# Designing a minibinder for a DUF1190 domain-containing protein

The target is a DUF1190 domain-containing protein from *Caenispirillum salinarum*.

Target sequence: MPKQKRSQRLTLRRMAGSGTVLRAGLAGSVVVTLSACGDEPTAEVQAFRSVPQCVESGLFDEEACRTMLQEAMAEHEENAPRYEERALCEEEFGLNACEYQQQGGGYWMPFFTGWVVGSLAAEAIDEVGDRYRKKRGLRVGGGRYYTQPFYRTTADASPFRTLSGGTLMVDRDGTVRTQARALASTPKSAPKVLTRTTISRSGGFAGTSRFGGGGFRFGG

Starting binder sequence: EEDEEEVRKYYEEFRKGLKGEGEGPPVPFRFVFLAEFPTEEQLYEALKDFFRNQFKGMKIKVSDETIERYAREAAKILKEQKEKEEKQ

Folding the sequences together gives this model.
């Protein structure tokens, strides 16, 4: 019997359940995660859809909120997934949820829904993989924070995904977690423009294609 | 004539997203961000570029006059919603 899995669920629920009371502390400190077979370490994050929402959280002042948003917007503009056709993008992100870009002969990319922010110690993350590099992070007050734009996808379960392939997991108390490696990583290069053939084989962004399999990442 | 109908249909759905009514599509987040600045001019210019690019990518013919009209209306809606939220 996997006793570890039961203890880990209780531990994660307790941390998530206490997250509201301890958010200020966790926002300024290293987030501890537990890994189970098949699961990556996760980190607690705050998810924001607007600067007012970020300010209302009480965790960051307006200047910090705007700085983190600007970093997420820049990451989105450079590294968001790219699609050859409008329909391909909309299959993964929903109707009218995609924007045309003229650069590079033209492509479609999703609107992003907002951004997440979380704190991690530099040594909390191992190698991020060949297609990625570790982000420097942003200094806000006395802490180091990492941001990611996130997107609403058409996935049946856990539809919100970060640019670097994280899944946003929301507990009942409102605590949000995502994979720590994804939070702290960025693609080494701008993504290739995806075609119908590529998506059919690989399952598209974060595995949201109705015809594809697996959580294939497109952040790099 | 048919392009005019497609342009109208696209903008009507976009406008639903701006107003937050029902199941409208998401608003490009940069416009929400730009609506927070005091000047409307940057928001208006960004919306003009957005609509121009969108219809180009959709291969839909549209006049500059229509783009300017829609961008002006969209900018107003976003600014009015931000002002309304701040007064509450």
């Amino acid at each position: 019997m996997p006793k570890q899995k039961r203890s880990q669920r209780l531990t994660l629920r307790r941390m998530a359940g206490s997250g509201t009371v301890l958010r200020a502390g966790l926002a300024g400190s290293v987030v501890v995660t537990l890994s189970a077979c098949g699961d990556e370490p996760t980190a607690e994050v705050q998810a924001f859809r607007s600067v007012p929402q970020c300010v209302e959280s009480g965790l960051f002042d307006e200047e910090a909120c705007r700085t983190m948003l600007q970093e997420a917007m820049a990451e989105h503009e450079e590294n968001a997934p790219r699609y050859e056709e409008r329909a391909l993008c909309e299959e993964e992100f929903g109707l009218n949820a995609c924007e045309y870009q003229q650069q590079g002969g033209g492509y479609w990319m999703p609107f992003f829904t907002g951004w997440v922010v979380g704190s991690l110690a530099a040594e909390a993350i191992d190698e991020v993989g060949d297609r990625y590099r570790k982000k420097r992070g942003l200094r806000v007050g006395g802490g180091r924070y990492y941001t990611q734009p996130f997107y609403r996808t058409t996935a049946d379960a856990s539809p919100f995904r970060t640019l670097s392939g994280g899944t946003l997991m929301v507990d009942r108390d409102g605590t949000v977690r995502t994979q720590a490696r994804a939070l702290a990583s960025t693609p080494k290069s701008a993504p290739k423009v995806l075609t119908r053939t590529t998506i059919s084989r690989s399952g598209g962004f974060a595995g949201t294609s109705r015809f594809g399999g697996g959580g294939f990442r497109f952040g790099g | 004539e048919e392009d005019e109908e497609e342009v109208r249909k696209y903008y009507e759905e976009f406008r639903k997203g701006l107003k937050g009514e029902g199941e409208g599509p998401p608003v490009p987040f940069r416009f929400v961000f730009l609506a927070e600045f005091p000047t409307e001019e940057q928001l208006y210019e960004a919306l003009k570029d957005f609509f121009r690019n969108q219809f180009k990518g959709m291969k839909i013919k549209v006049s500059d006059e229509t783009i300017e009209r829609y961008a002006r209306e969209a900018a107003k809606i976003l600014k009015e919603q931000k002002e309304k939220e701040e007064k509450q």

Every structure and binding effect described here is a computed prediction, not a measurement.

## 1. Mutant V27H

Val27 sits in a binder loop and makes no steady contact with the target. V27H is predicted to be binding-neutral, so the starting design remains the current lead.

His27 packs against target Phe111, and the shifted pose brings binder Val32 onto target Phe112. However, binder Pro25, Pro26 and Phe29 lose touch with target Asn96, Ala97 and Arg49, respectively. The gains and losses probably cancel.

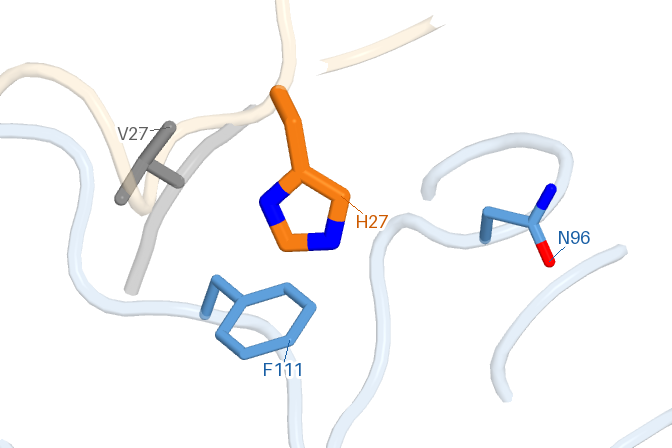
V27H near target Asn96 and Phe111, with the old side chain in gray, the new one in orange and target residues in blue. Throughout, dashed lines are the polar contacts of just the one model drawn; the text goes by what most predictions agree on, which may be fewer bonds.

## 2. Mutant K56P

Lys56, in binder helix 3, hydrogen-bonds to target Gln102 and rests against it. For the K56P variant, we'd expect binding to be far weaker than the current lead's, and it is dropped.

The mutant cannot be placed on the target with confidence. Proline lacks lysine's reach and amino group, and has no backbone NH to donate within a helix. It may therefore both remove a contact and distort the helix.

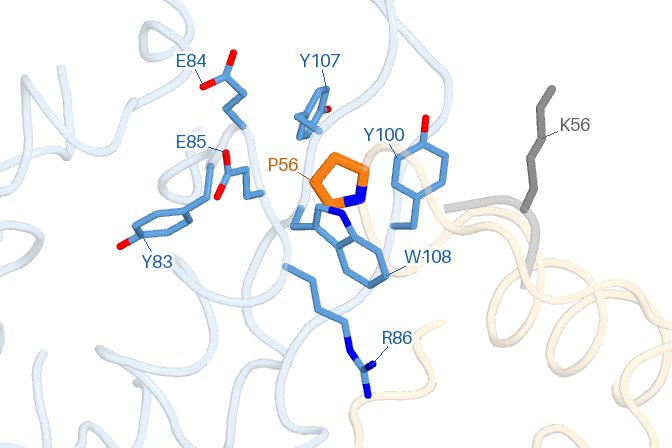
K56P laid onto the earlier pose, near target residues including Arg86, Tyr100 and Trp108.

## 3. Mutant F37D

Phe37, in binder helix 2, has no lasting target contact. With F37D, the predicted association is favored over the current lead's, and this mutant takes its place.

Asp37 makes no steady contact either. As the pose shifts, binder Pro26 leaves target Ala97, and binder Phe29 leaves target Leu69 and Trp115. The contacts do not explain the improvement.

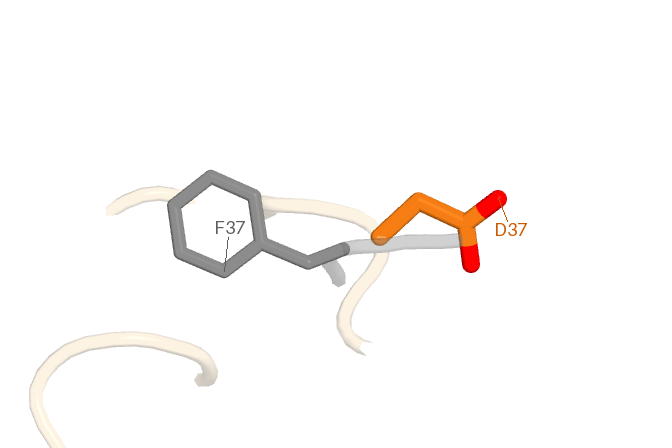
F37D with the old binder laid onto the new pose and no target residue close enough to draw.

## 4. Mutant Q42E

Gln42 lies in binder helix 3, away from the target. The model predicts that Q42E leaves the interface about as strong as before, so the current lead stays.

The pose moves, but Glu42 finds no partner. A similarly sized side chain away from the interface probably matters little, even with an added charge.

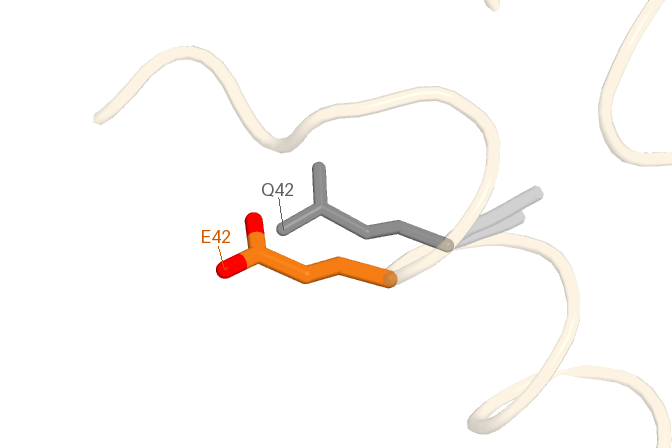
Q42E, with no target residue near enough to show.

## 5. Mutant G24L

Gly24, in a binder loop, hydrogen-bonds through its backbone to target Lys5. G24L is computed to be neutral for binding and is not kept.

In the altered pose, Leu24 has no steady contact. Losing the bond to Lys5 at no clear cost suggests that it contributes little.

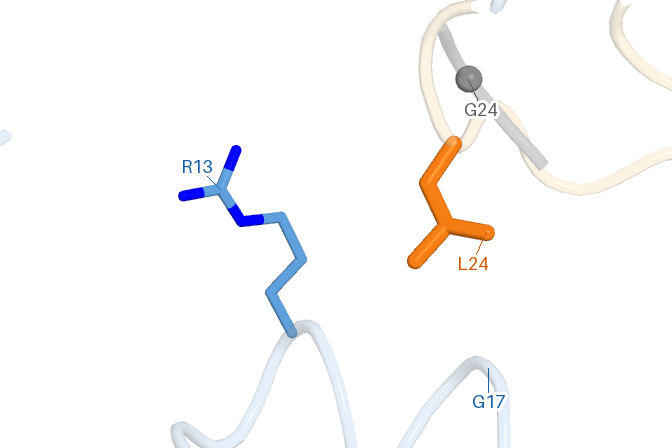
G24L near target Arg13 and Gly17, with the old binder laid onto the new pose.

## 6. Mutant N53W

Asn53, in binder helix 3, lies against target Tyr100 and hydrogen-bonds to its backbone and to target Gln102. We'd expect the N53W variant to bind more weakly than the current lead, which is retained.

The pose shifts, and Trp53 only packs against Gln102. Asparagine's compact amide can both donate and accept hydrogen bonds, and a bulky ring seems a poor replacement at this polar site.

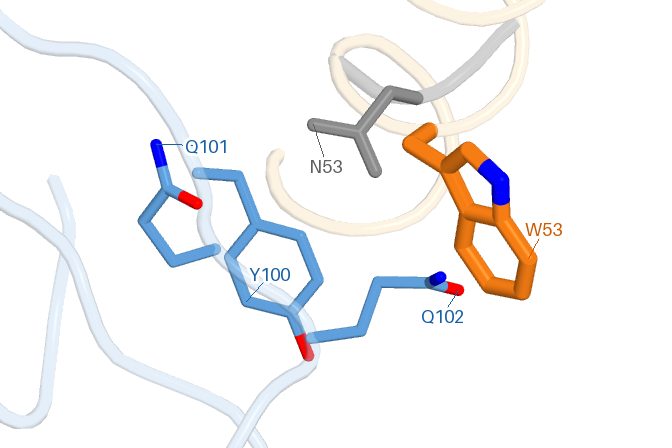
N53W beside target Tyr100, Gln101 and Gln102.

## 7. Mutant G24A

This substitution returns to binder Gly24 and its backbone bond to target Lys5. For the binder carrying G24A, predicted association is on par with the current lead's, so glycine stays.

Ala24 makes no steady contact, while a change of pose returns binder Phe29 to target Leu69. As with leucine, the bond to Lys5 appears dispensable.

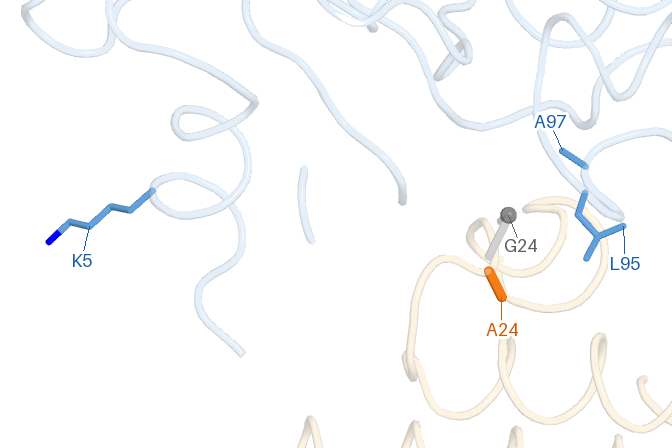
G24A with target Lys5, Leu95 and Ala97.

## 8. Mutant F33E

Phe33, in binder helix 2, packs against target Leu69, Met73 and Phe112, and forms a backbone-to-backbone hydrogen bond with target Val51. According to the model, F33E strengthens the interface, and this mutant becomes the current lead.

Glu33 only grazes target Ser50, Val51 and Pro52. In the new pose, however, binder Phe29 packs against target Leu69 and Met73, and binder Pro26 regains target Ala97. Removing a hydrophobic side chain from position 33 may let Phe29 settle into the patch they would otherwise compete for.

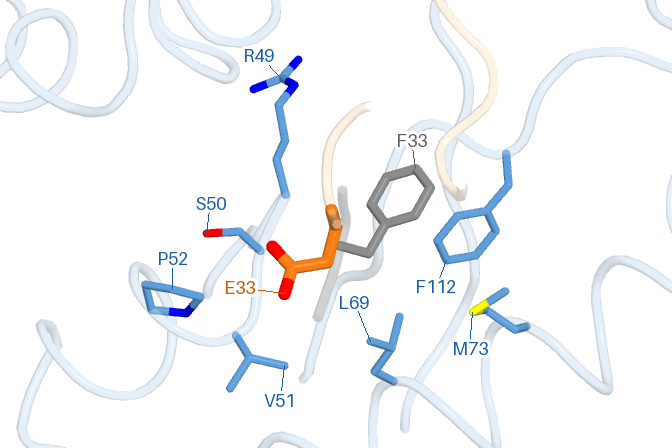
F33E among target residues including Val51, Leu69, Met73 and Phe112.

## 9. Mutant Q42E

Binder Gln42 still has no steady target contact, and the substitution is now made alongside Glu33. Q42E is again predicted to be binding-neutral and is set aside.

Glu42 remains without a partner despite a shift in pose, consistent with a position that has little influence on the interface.

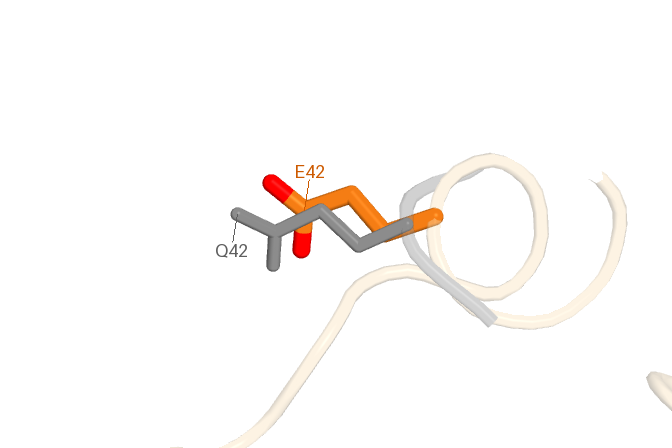
Q42E, with no target residue within drawing range.

## 10. Mutant E23F

Glu23 is a binder loop residue with no persistent target contact. For the E23F variant, expected binding is weaker than the current lead's, so glutamate stays.

Phe23 packs against target Arg152, and the pose changes. Aromatic rings can pair well with arginine, so this contact does not explain the loss. An added contact need not improve a design.

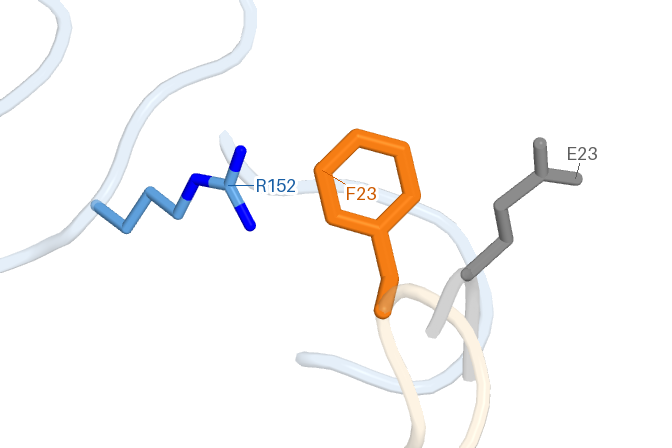
E23F near target Arg152, with the old binder laid onto the new pose.

## 11. Mutant E13D, E36F, P38F, Q42E

Glu13, in binder helix 1, just brushes target Asn96. Binder Glu36 in helix 2, Pro38 in the following loop and Gln42 in helix 3 have no steady target contacts in the current lead. With E13D, E36F, P38F and Q42E together, predicted association is favored, and all four are carried forward.

Asp13 hydrogen-bonds to target Asn96, while the other new residues make no steady contact. The pose shifts, moving binder Pro26 from target Phe111 to Thr113. Binder Phe29 leaves target Met73 but gains packing with Ser50 and a backbone-to-backbone hydrogen bond with Phe112.

The shorter aspartate may position its carboxylate better, but no substitution can be credited individually. Only Q42E has been tested alone, and it looked neutral.

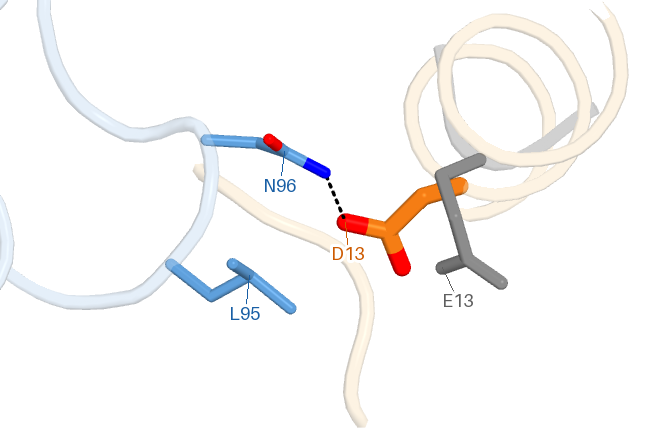
E13D beside target Leu95 and Asn96.

## 12. Mutant P28F, F29V, R30H, K56R

Binder Pro28, in the loop before helix 2, rests on target Phe111. Within that helix, Phe29 packs against target Arg49, Ser50, Leu69, Phe112, Thr113 and Trp115 and bonds to the Phe112 backbone, while Arg30 forms a salt bridge with target Glu99. Binder Lys56 engages target Gln102. The model predicts that P28F, F29V, R30H and K56R together greatly weaken the interface, and the set is discarded.

Phe28 has no steady contact, Val29 retains only target Arg49, and His30 merely skims target Phe112. Arg56 preserves the hydrogen bond and packing with Gln102. The shifted pose also separates binder Asp13, Pro26 and Phe50 from target Asn96, Thr113 and Glu99, respectively. Losing the aromatic anchor and salt bridge is a plausible cause, though the effects cannot be separated.

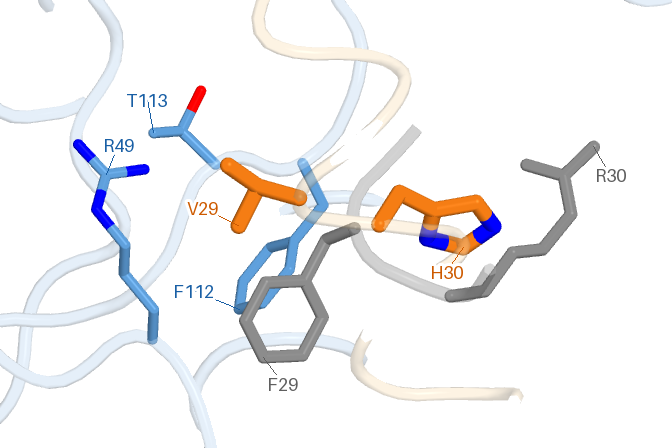
F29V and R30H near target Arg49, Phe112 and Thr113, with the old binder laid onto the new pose.

## 13. Mutant E6A, P25Y, F29A, R30Y

Glu6, in binder helix 1, lightly touches target Arg86, and binder Pro25, in the loop, lies against target Asn96. Binder Phe29 and Arg30 supply the packing and salt bridge just described. Combining E6A, P25Y, F29A and R30Y is a large predicted loss for binding, so none is kept.

Ala6 has no steady contact, and Tyr25 packs against target Leu95 and Asn96. Ala29 keeps the backbone bond to target Phe112 but packs only against Phe112 and Thr113. Tyr30 hydrogen-bonds to target Glu99 without the charge pairing.

In the new pose, binder Glu33 reaches target Leu69 and binder Asp37 forms a salt bridge with target Arg66, but Asp13, Pro26 and Phe50 lose the same contacts as in the previous mutant. Both sets shrink residue 29 and replace Arg30, which points to this pair without showing which matters more.

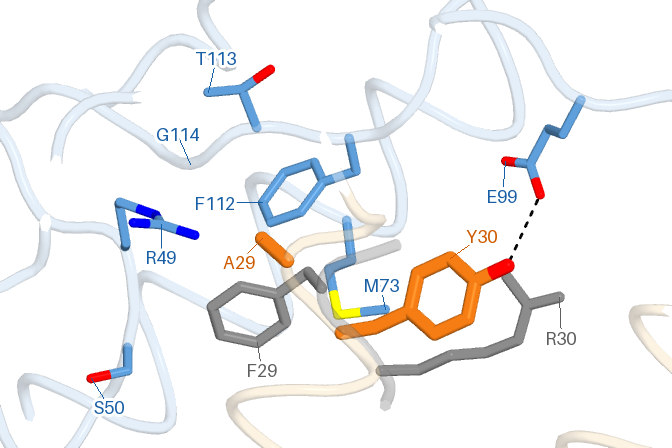
F29A and R30Y among target residues including Arg49, Glu99, Phe112 and Thr113.

## 14. Mutant E33M

In the current lead, binder Glu33 hydrogen-bonds to the backbone of target Val51. We'd expect weaker binding for the E33M variant, so Glu33 stays.

The pose shifts, and binder Met33 and Phe29 both pack against target Met73, while the bond to Val51 disappears. Since glutamate outperforms both phenylalanine and methionine here, the position seems to suit a polar side chain better than added hydrophobic packing.

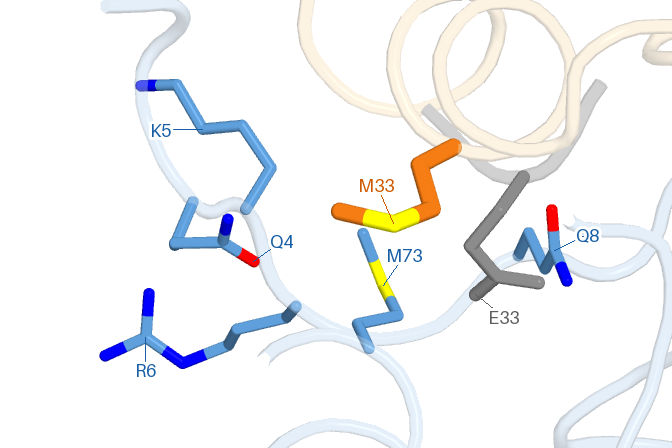
E33M near target Met73, Gln4, Lys5, Arg6 and Gln8, with the old binder laid onto the new pose.

## 15. Mutant N53I

Binder Asn53 hydrogen-bonds to target Gln102 and the backbone of target Tyr100. With N53I, predicted association is disfavored relative to the current lead, which is retained.

Ile53 packs against the same residues, but its side chain cannot hydrogen-bond. Binder Gln54 loses its bond to the target Cys98 backbone, and binder Lys56 stops packing against Gln102. New packing of binder Phe29, Glu33 and Gln54 on target Met73, Leu69 and Tyr100, respectively, apparently fails to compensate. As with tryptophan, the likely cost is the lost amide hydrogen bonding.

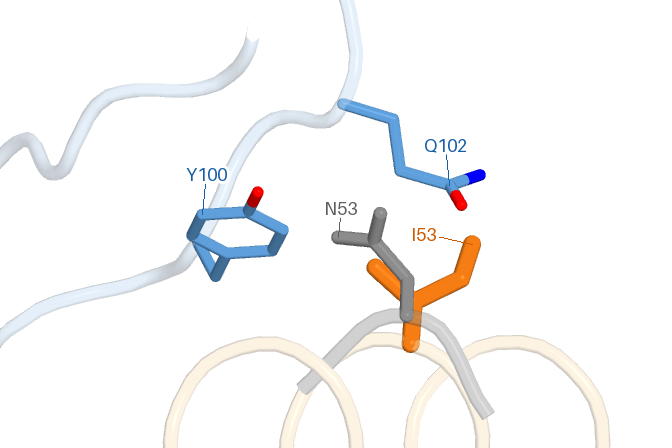
N53I beside target Tyr100 and Gln102.

## The best design

The best design is mutant 11, which carries E13D, F33E, E36F, F37D, P38F and Q42E relative to the start. It is predicted to bind far better than the starting design, with a confidently modelled interface.

Final binder sequence: EEDEEEVRKYYEDFRKGLKGEGEGPPVPFRFVELAFDFTEEELYEALKDFFRNQFKGMKIKVSDETIERYAREAAKILKEQKEKEEKQ

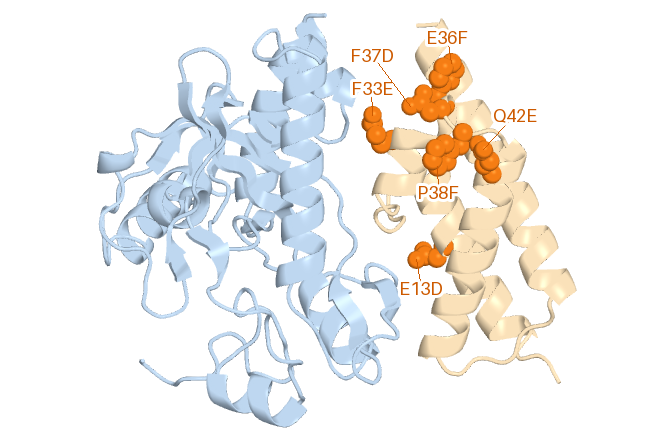
The final complex, with the target in pale blue, the binder in pale orange and side chains that differ from the start as orange spheres.

## What this target wants

The predictions favor a large aromatic residue at binder position 29, reaching target Leu69, Phe112 and Trp115, next to a positive Arg30 paired with target Glu99. The evidence for both comes from combined substitutions. Binder Pro25, Pro26, Pro28, Phe50 and Met58 provide further packing across target Asn96, Ala97, Phe111 and Trp108, though none was varied alone.

Around this packing, the predictions favor polar side chains. Binder Asn53 and Gln54 bond to the backbone of the target's Cys98–Tyr100 strand, Asn53 and Lys56 engage target Gln102, and Glu33 reaches the target Val51 backbone. Binder Asp13 bonds to target Asn96, although its own contribution is uncertain. Asp37 is preferred over phenylalanine for reasons the contacts do not reveal, while positions 24, 27 and 42 tolerate the changes tried.

The predictions argue against proline at binder position 56, hydrophobic replacements at 33 or 53, phenylalanine at 23, and giving up Phe29 and Arg30 together.